Side-chain replacements in a nanobody against a bacterial MmcQ/YjbR family DNA-binding protein

The target protein had this sequence: MAKAKRHTPRKTKAKRGVNYARVQEIARELPGVEDSTSYGTPALKVRGTLLARLKEDGETLVLKTTFTDRELLLGAAPDVFYLTDHYLKYPWILVRLPQIDESFLRELMAEAWQLSAPASLVKEREKG

The starting nanobody, numbered sequentially along its chain, was: EVQLVESGGGLVQAGGSLRLSCVASGITLMNNLIAWYRQPPGNERDWVATIRRTGTLYADSVKGRFTVSRDNAKNTLYLQMNSLEPEDTATYYCWDGQQKIWGQGTLVTVSS

A model of the two together, with the target as the first chain:
């Protein structure tokens, strides 16, 4: 049997999170980050290593993390972070960009950069 | 032993403000990912807000009205709740993601 129609979603057009253009601006503040593509969508790389990519929906960021941090984020902010079976074995987390605050994204981007950047670049930044 | 203790709940008129506290012992909150949840009467717990080192996140229903902050010297997390609505009535809990522990909760009742 077909399910009854859902109520009109309460999605307002007033965005409270960030869009990908803002993600790019934040990421470019980090050394060696450049715009690229991955699987046909926009991506961010540091010296050729993927640190983030935009999903086809234009609103979900796939972001490099650790398995430990992913577990924490999924538990602490389930409206913002999620995981699909595809990424279960890989250290990535899915971020709903309309739901994330810029201050939190900056912390996560810096950590993703540290995980993805060459060790020499990380050491250079720590000195500087 | 690790404990989280919430306080500051009470009865408040719609449109009013209230500040909740979550005091930790046995751990240092500064480095932990800490969240506020709430459980409306007869419902499941809903996520409200999260703080990491300095970054914060808010559920859409409270964005712009609630502010989470931390006082590291007092090992205390705060939830400032402004423009309260009857729908904000709930028992509020803090949760430490690293320790996977909950506080005992503090009741907030918003009357119309």
């Amino acid at each position: 049997m077909a399910k009854a129609k859902r109520h009109t979603p309460r999605k307002t057009k007033a965005k409270r999170g960030v869009n990908y253009a803002r993600v790019q601006e934040i990421a470019r503040e980090l050394p060696g980050v450049e715009d690229s593509t991955s699987y046909g969508t926009p991506a961010l790389k540091v010296r050729g290593t993927l640190l983030a990519r935009l999903k086809e929906d234009g609103e979900t960021l796939v972001l490099k993390t650790t398995f430990t941090d992913r577990e924490l984020l999924l538990g602490a902010a389930p409206d913002v972070f999620y995981l699909t079976d595809h990424y279960l074995k890989y250290p990535w987390i899915l971020v709903r960009l309309p739901q994330i605050d810029e201050s939190f994204l900056r912390e996560l981007m810096a950590e993703a950069w540290q995980l993805s950047a060459p060790a020499s670049l990380v050491k250079e930044r720590e000195k500087g | 032993e690790v404990q989280l203790v919430e306080s500051g709940g009470g009865l408040v008129q719609a449109g009013g403000s209230l500040r909740l506290s979550c005091v930790a012992s046995g751990i240092t909150l500064m480095n932990n990912l800490i969240a506020w949840y709430r459980q409306p009467p007869g419902n499941e717990r809903d996520w409200v807000a999260t703080i990491r080192r300095t970054g914060t996140l808010y559920a859409d229903s409270v964005k712009g009205r609630f502010t989470v902050s931390r006082d590291n010297a007092k090992n205390t997390l705060y939830l400032q709740m402004n423009s309260l609505e009857p729908e904000d009535t709930a028992t509020y809990y803090c949760w430490d993601g690293q320790q996977k522990i909950w506080g005992q909760g503090t009741l907030v009742t918003v009357s119309s």

The site on the target ran from a helical stretch at D69 to A76, through the loop at A77 to F81, and on to residues from Q99 to E111. The nanobody's CDR3 lay by the first stretch and its CDR2 reached the other helix, while its framework residues Y37 and W47 hydrogen-bonded to the backbone of target G75 and A76. All structures and changes in binding here were computed, and none was checked by measurement.

Each design was made from the best design so far and compared with it. Every replacement was in the nanobody.

We begin with M30K in CDR1, where the methionine had no steady contact with the target. Predicted binding was essentially unchanged. The lysine found no partner either, and M30 stayed.

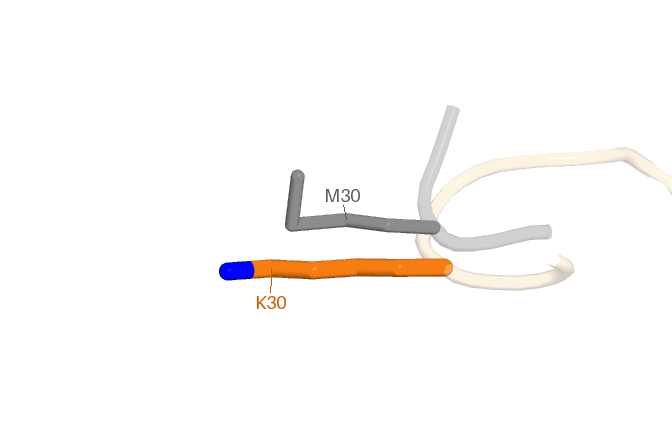
M30K with no target residue nearby; close-ups show the old side chain in gray, the new in orange and target residues in blue. In every panel, a dashed line is a polar contact in that particular model; the text goes by what most predictions agree on, which may be fewer bonds.

Also in CDR1, L33V shortened a leucine that rested on target L72, L73 and A76. This design was predicted to bind better and became the best so far. The valine only grazed A76, and nanobody T56 lost its hydrogen bond to target S103, so the contacts did not explain the gain.

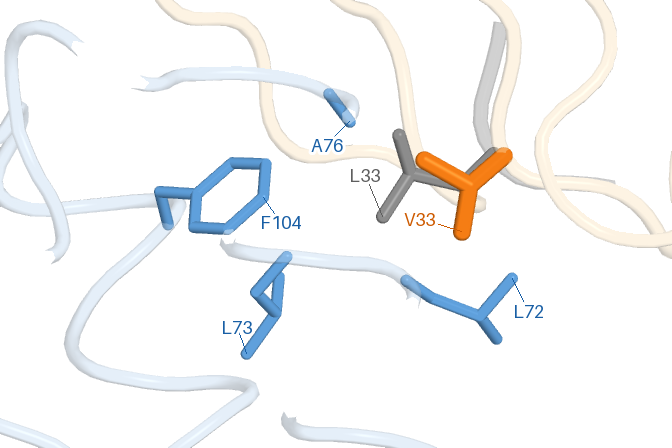
L33V beside target L72, L73, A76 and F104.

G97I put a branched side chain into CDR3, where glycine had just brushed target L72. The result was a large predicted loss, with no reliable model of the complex. Isoleucine may have been too bulky for the space.

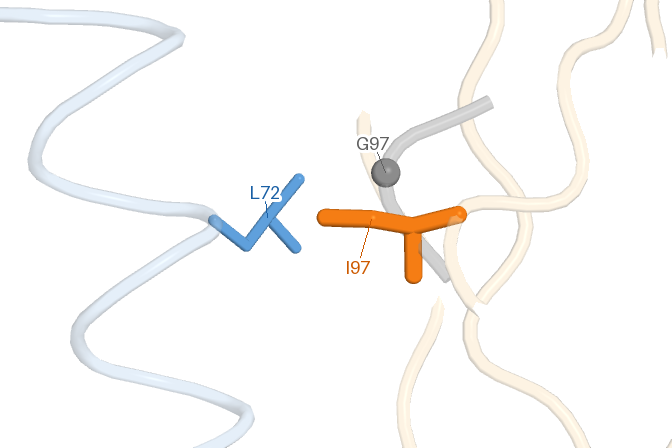
G97I beside target L72.

A35D/R53Y/G55T combined changes in CDR1 and CDR2. A35 had lightly touched target A76 and R53 had grazed target E107, to which the G55 backbone was hydrogen-bonded. The design was predicted to bind far worse and could not be placed with confidence. Burying an aspartate near A76 might have been costly, but no single replacement could be blamed.

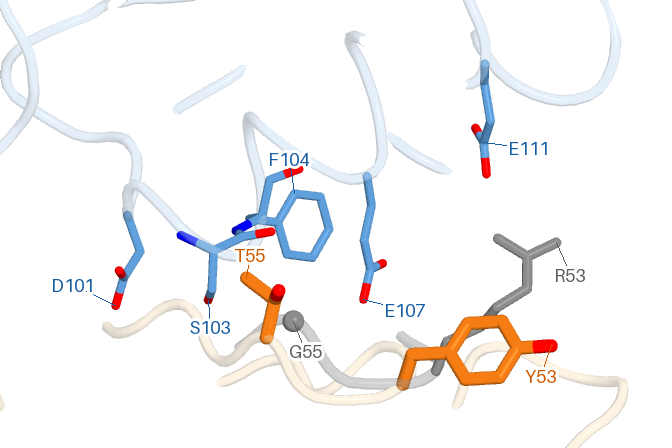
R53Y and G55T overlaid on the earlier pose, near target S103, F104, E107 and E111.

In CDR3, K100W replaced a lysine that formed a salt bridge with target E71. This was predicted to weaken binding greatly, and the binding geometry became uncertain. Tryptophan is bulky and has no positive charge to offer a glutamate, and either property could have mattered.

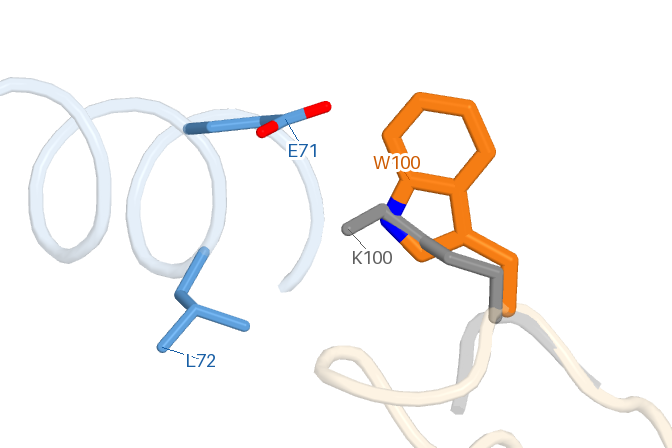
K100W overlaid on the earlier pose, near target E71 and L72.

T50E changed a CDR2 threonine that lay against target A76 and hydrogen-bonded to its backbone. A large predicted loss followed, without a dependable structure. A longer, charged side chain probably fitted poorly against that small nonpolar residue.

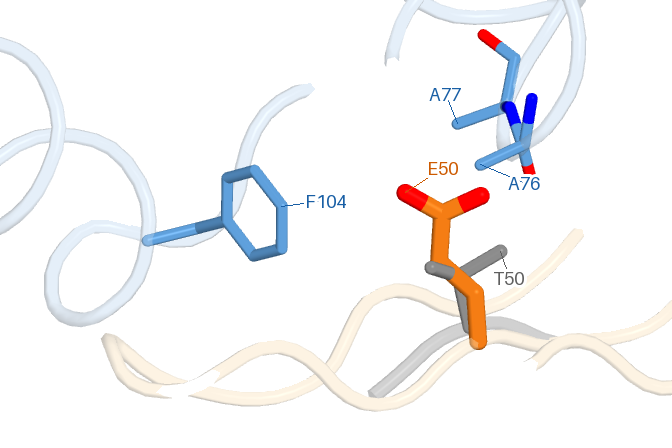
T50E overlaid on the earlier pose, near target A76, A77 and F104.

G55L added a side chain to the CDR2 glycine whose backbone bonded to target E107. The design was predicted to bind far better, and L55 was carried forward with V33. The leucine settled against target S103, F104 and E107. Nanobody T54 lost its hydrogen bonds to E107, while R53 gained a salt bridge with it. Covering the nonpolar surface around F104 plausibly outweighed the lost bonds, which at an exposed edge compete with water.

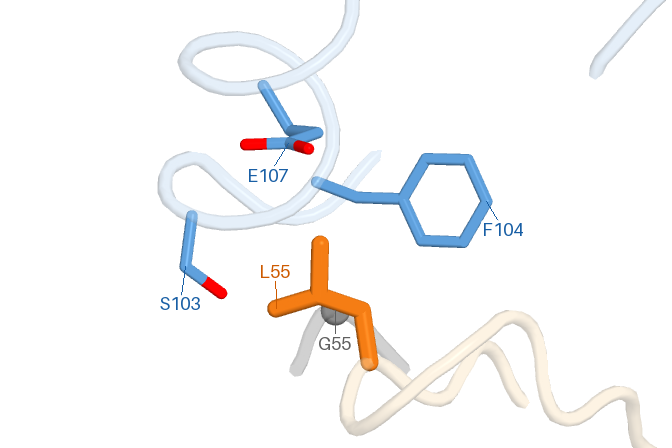
G55L beside target S103, F104 and E107.

Q98H exchanged a CDR3 glutamine that leaned on target L72. Predicted binding stayed about level, and Q98 was retained. Histidine leaned on the same leucine, suggesting that this contact did not specifically require glutamine.

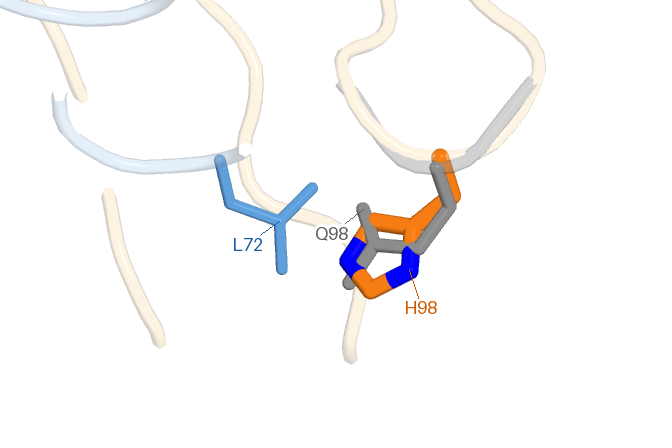
Q98H beside target L72.

G97Y placed an aromatic ring at the glycine that skimmed target L72. It was predicted to bind much worse, and no trustworthy arrangement emerged. As with isoleucine, crowding was a likely cause.

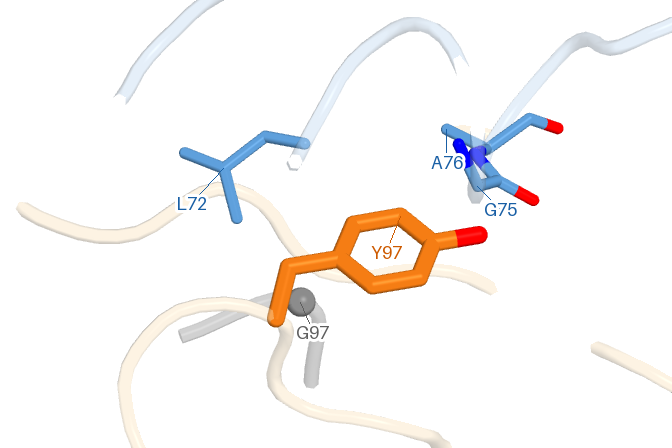
G97Y beside target L72, G75 and A76.

L55F/L57N/K100H altered CDR2 and CDR3 together. L55 had covered target S103, F104 and E107; L57 had nestled among target V80, F81, I100, D101 and F104; and K100 had paired with target E71. The predicted loss was large, and the complex was left undefined. A polar asparagine in a mostly hydrophobic pocket, a bulkier ring at 55 and the loss of lysine's charge could each have contributed.

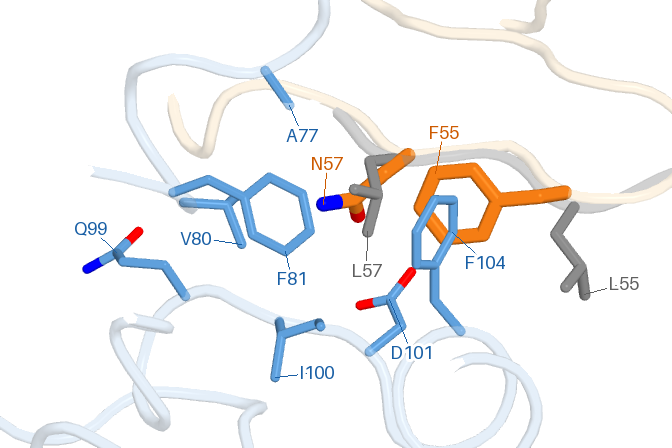
L57N and L55F overlaid on the earlier pose, near target V80, F81, I100 and F104.

In V33I/A35P/T50D, the original valine now touched target L72, the alanine grazed target A76, and the threonine bonded to the A76 backbone. The combination was predicted to weaken binding sharply and gave no credible complex. Aspartate repeated the negative charge of T50E, though proline could also have distorted the nanobody's strand.

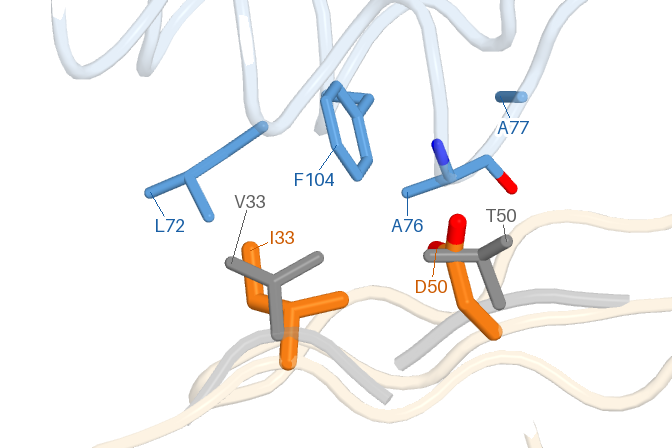
V33I and T50D overlaid on the earlier pose, near target L72, A76, A77 and F104.

R53G/L55N/Q98N replaced the arginine bridging target E107 and E111, the leucine over target F104 and the glutamine on target L72. This design was predicted to bind worse and was set aside. G53 made no lasting contact, and N98 still touched L72. N55 hydrogen-bonded to target S103 and E107 and stayed against F104. Elsewhere, nanobody R52 picked up a salt bridge with E107, and L57 left target D101. The new polar contacts apparently did not make up for what was removed.

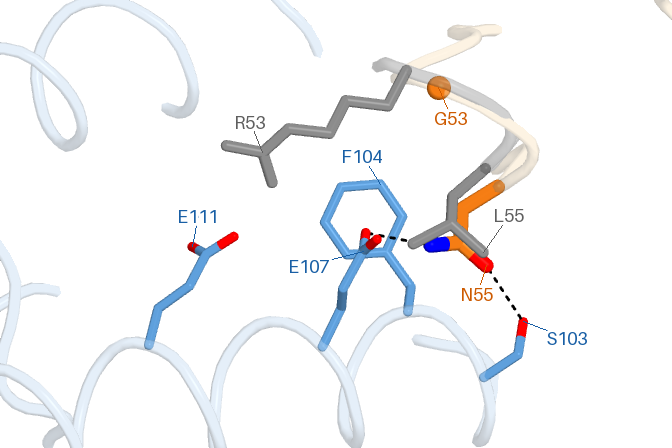
L55N and R53G beside target S103, F104, E107 and E111.

R53Q/L57W/G97D changed the same bridging arginine, the leucine in the pocket by target F81 and the glycine near target L72. It brought a large predicted loss, with the nanobody's position unresolved. Tryptophan may have overfilled the pocket, and aspartate may have suited L72 poorly, but their effects could not be separated.

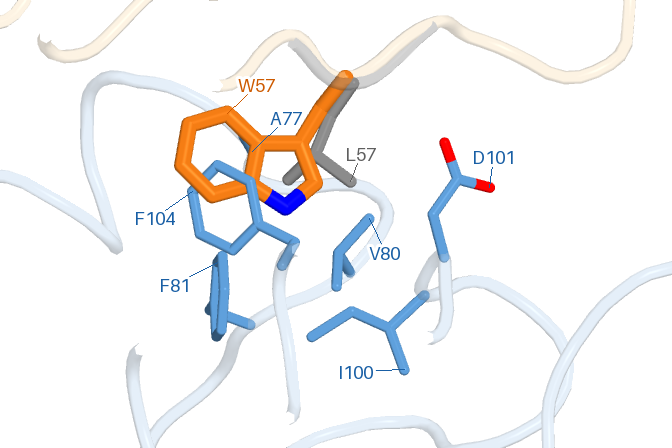
L57W overlaid on the earlier pose, near target V80, F81, I100 and F104.

L57M changed only the leucine among target V80, F81, I100, D101 and F104. It was predicted to weaken binding, so L57 stayed. Methionine kept V80, F81 and F104 and reached target A77, but gave up I100 and D101. Nanobody W47 also lost target V80, while R52 gained a bridge to target E107. The pocket seemed to prefer leucine's branched shape, even over another hydrophobic side chain.

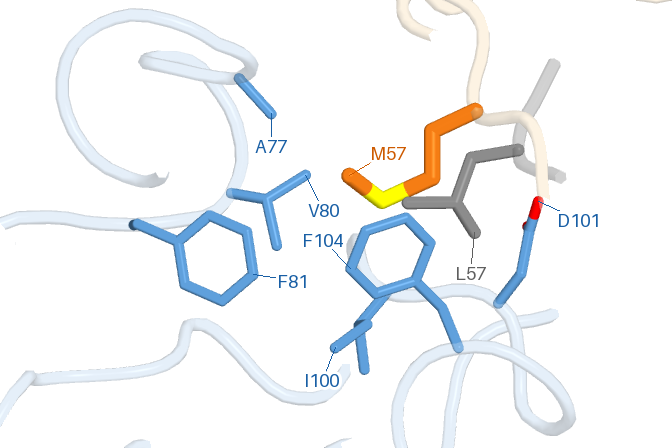
L57M beside target A77, V80, F81, I100, D101 and F104.

R52S/R53N/L57A shortened three CDR2 side chains. R52 had lain on target F104 with salt bridges to the acidic patch that includes target E111, R53 had paired with E107 and E111, and L57 had filled its pocket. The design was predicted to bind far worse, and its docking was unreliable. Losing charge pairing and hydrophobic packing together probably left too little to hold CDR2.

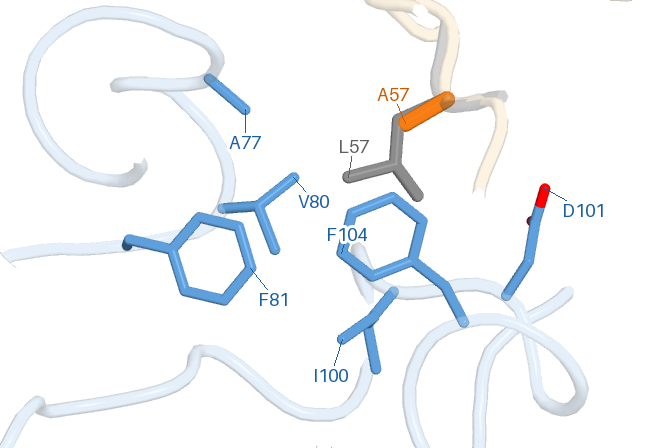
L57A overlaid on the earlier pose, near target V80, F81, I100 and F104.

In N31H/G97A/Q99T, neither N31 in CDR1 nor the nanobody's Q99 in CDR3 had a steady target contact, while G97 brushed target L72. The outcome was a predicted gain, and all three replacements entered the best design so far. A97 now packed against L72, whereas H31 and T99 made no steady contact. A methyl group may have fitted where larger groups had not, although alanine was never tested alone.

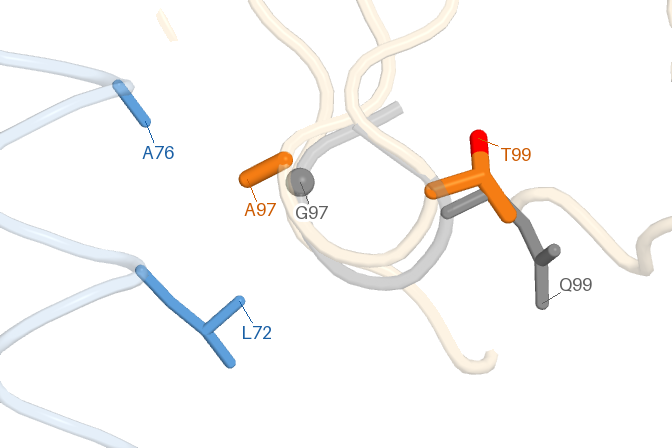
G97A and Q99T beside target L72 and A76.

R52L replaced the arginine that lay across target F104 and formed a salt bridge with target E111. Predicted binding was far worse. Leucine still touched F104, but the bridge was gone, and nanobody L57 lost contact with target V80. Packing alone seemed insufficient here, pointing to a need for arginine's charge and reach.

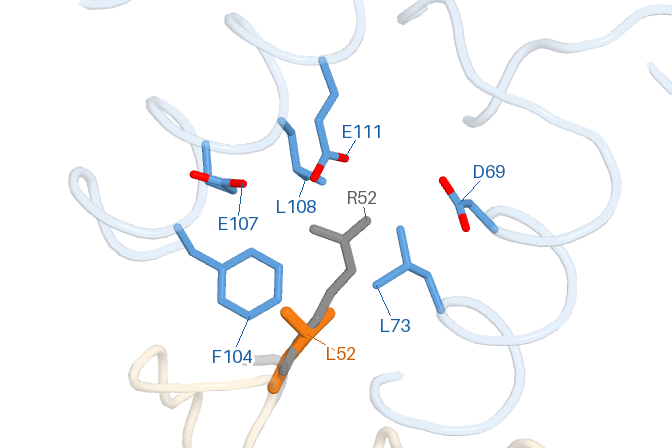
R52L beside target D69, F104, E107 and E111.

M30K/R53G/Q98N changed the methionine with no target partner, the arginine paired with target E107 and E111, and the glutamine on target L72. Predicted binding was about the same, and none was kept. K30 and G53 had no steady contacts, and N98 remained on L72. The R53 salt bridges therefore looked dispensable. This also suggested that L55N had driven the predicted loss in R53G/L55N/Q98N, although the backgrounds differed.

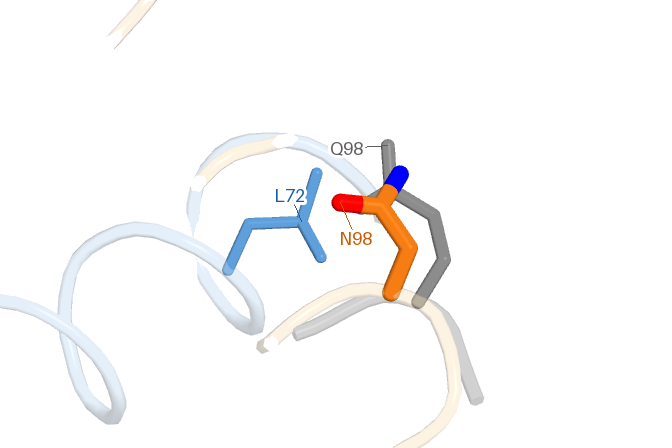
Q98N beside target L72.

The best design overall carried N31H/L33V/G55L/G97A/Q99T. It was predicted to bind far better than the starting nanobody, and its interface was modelled with confidence. Its sequence was: EVQLVESGGGLVQAGGSLRLSCVASGITLMHNVIAWYRQPPGNERDWVATIRRTLTLYADSVKGRFTVSRDNAKNTLYLQMNSLEPEDTATYYCWDAQTKIWGQGTLVTVSS

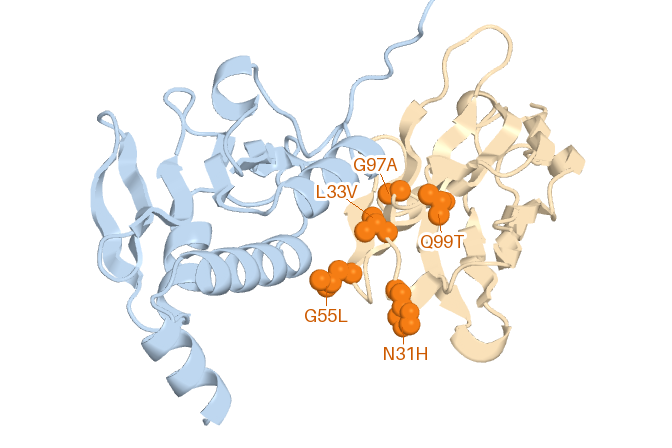
The whole final complex, with the target pale blue, the nanobody pale orange and the changed side chains as orange spheres.

So what did this target want? The predictions favored hydrophobic cover around target F104, with nanobody leucines at 55 and 57, the latter fitting the pocket by target V80, F81 and I100. They favored positive partners for particular target glutamates, R52 for E111 and K100 for E71, while the nanobody's R53 mattered much less.

Around target L72 and A76, the predictions favored compact nanobody side chains: valine at 33, threonine at 50 and probably alanine at 97. Nanobody Y37, W47 and W95 held the target's G75 to V80 stretch in the final model, but were never varied. Nanobody positions 30 and 98 tolerated the replacements tried. The changes to avoid, by these predictions, were bulk at 97, negative charge at 50, a polar residue at 55, any of the tested departures from leucine at 57, and loss of the positive side chain at 52 or 100.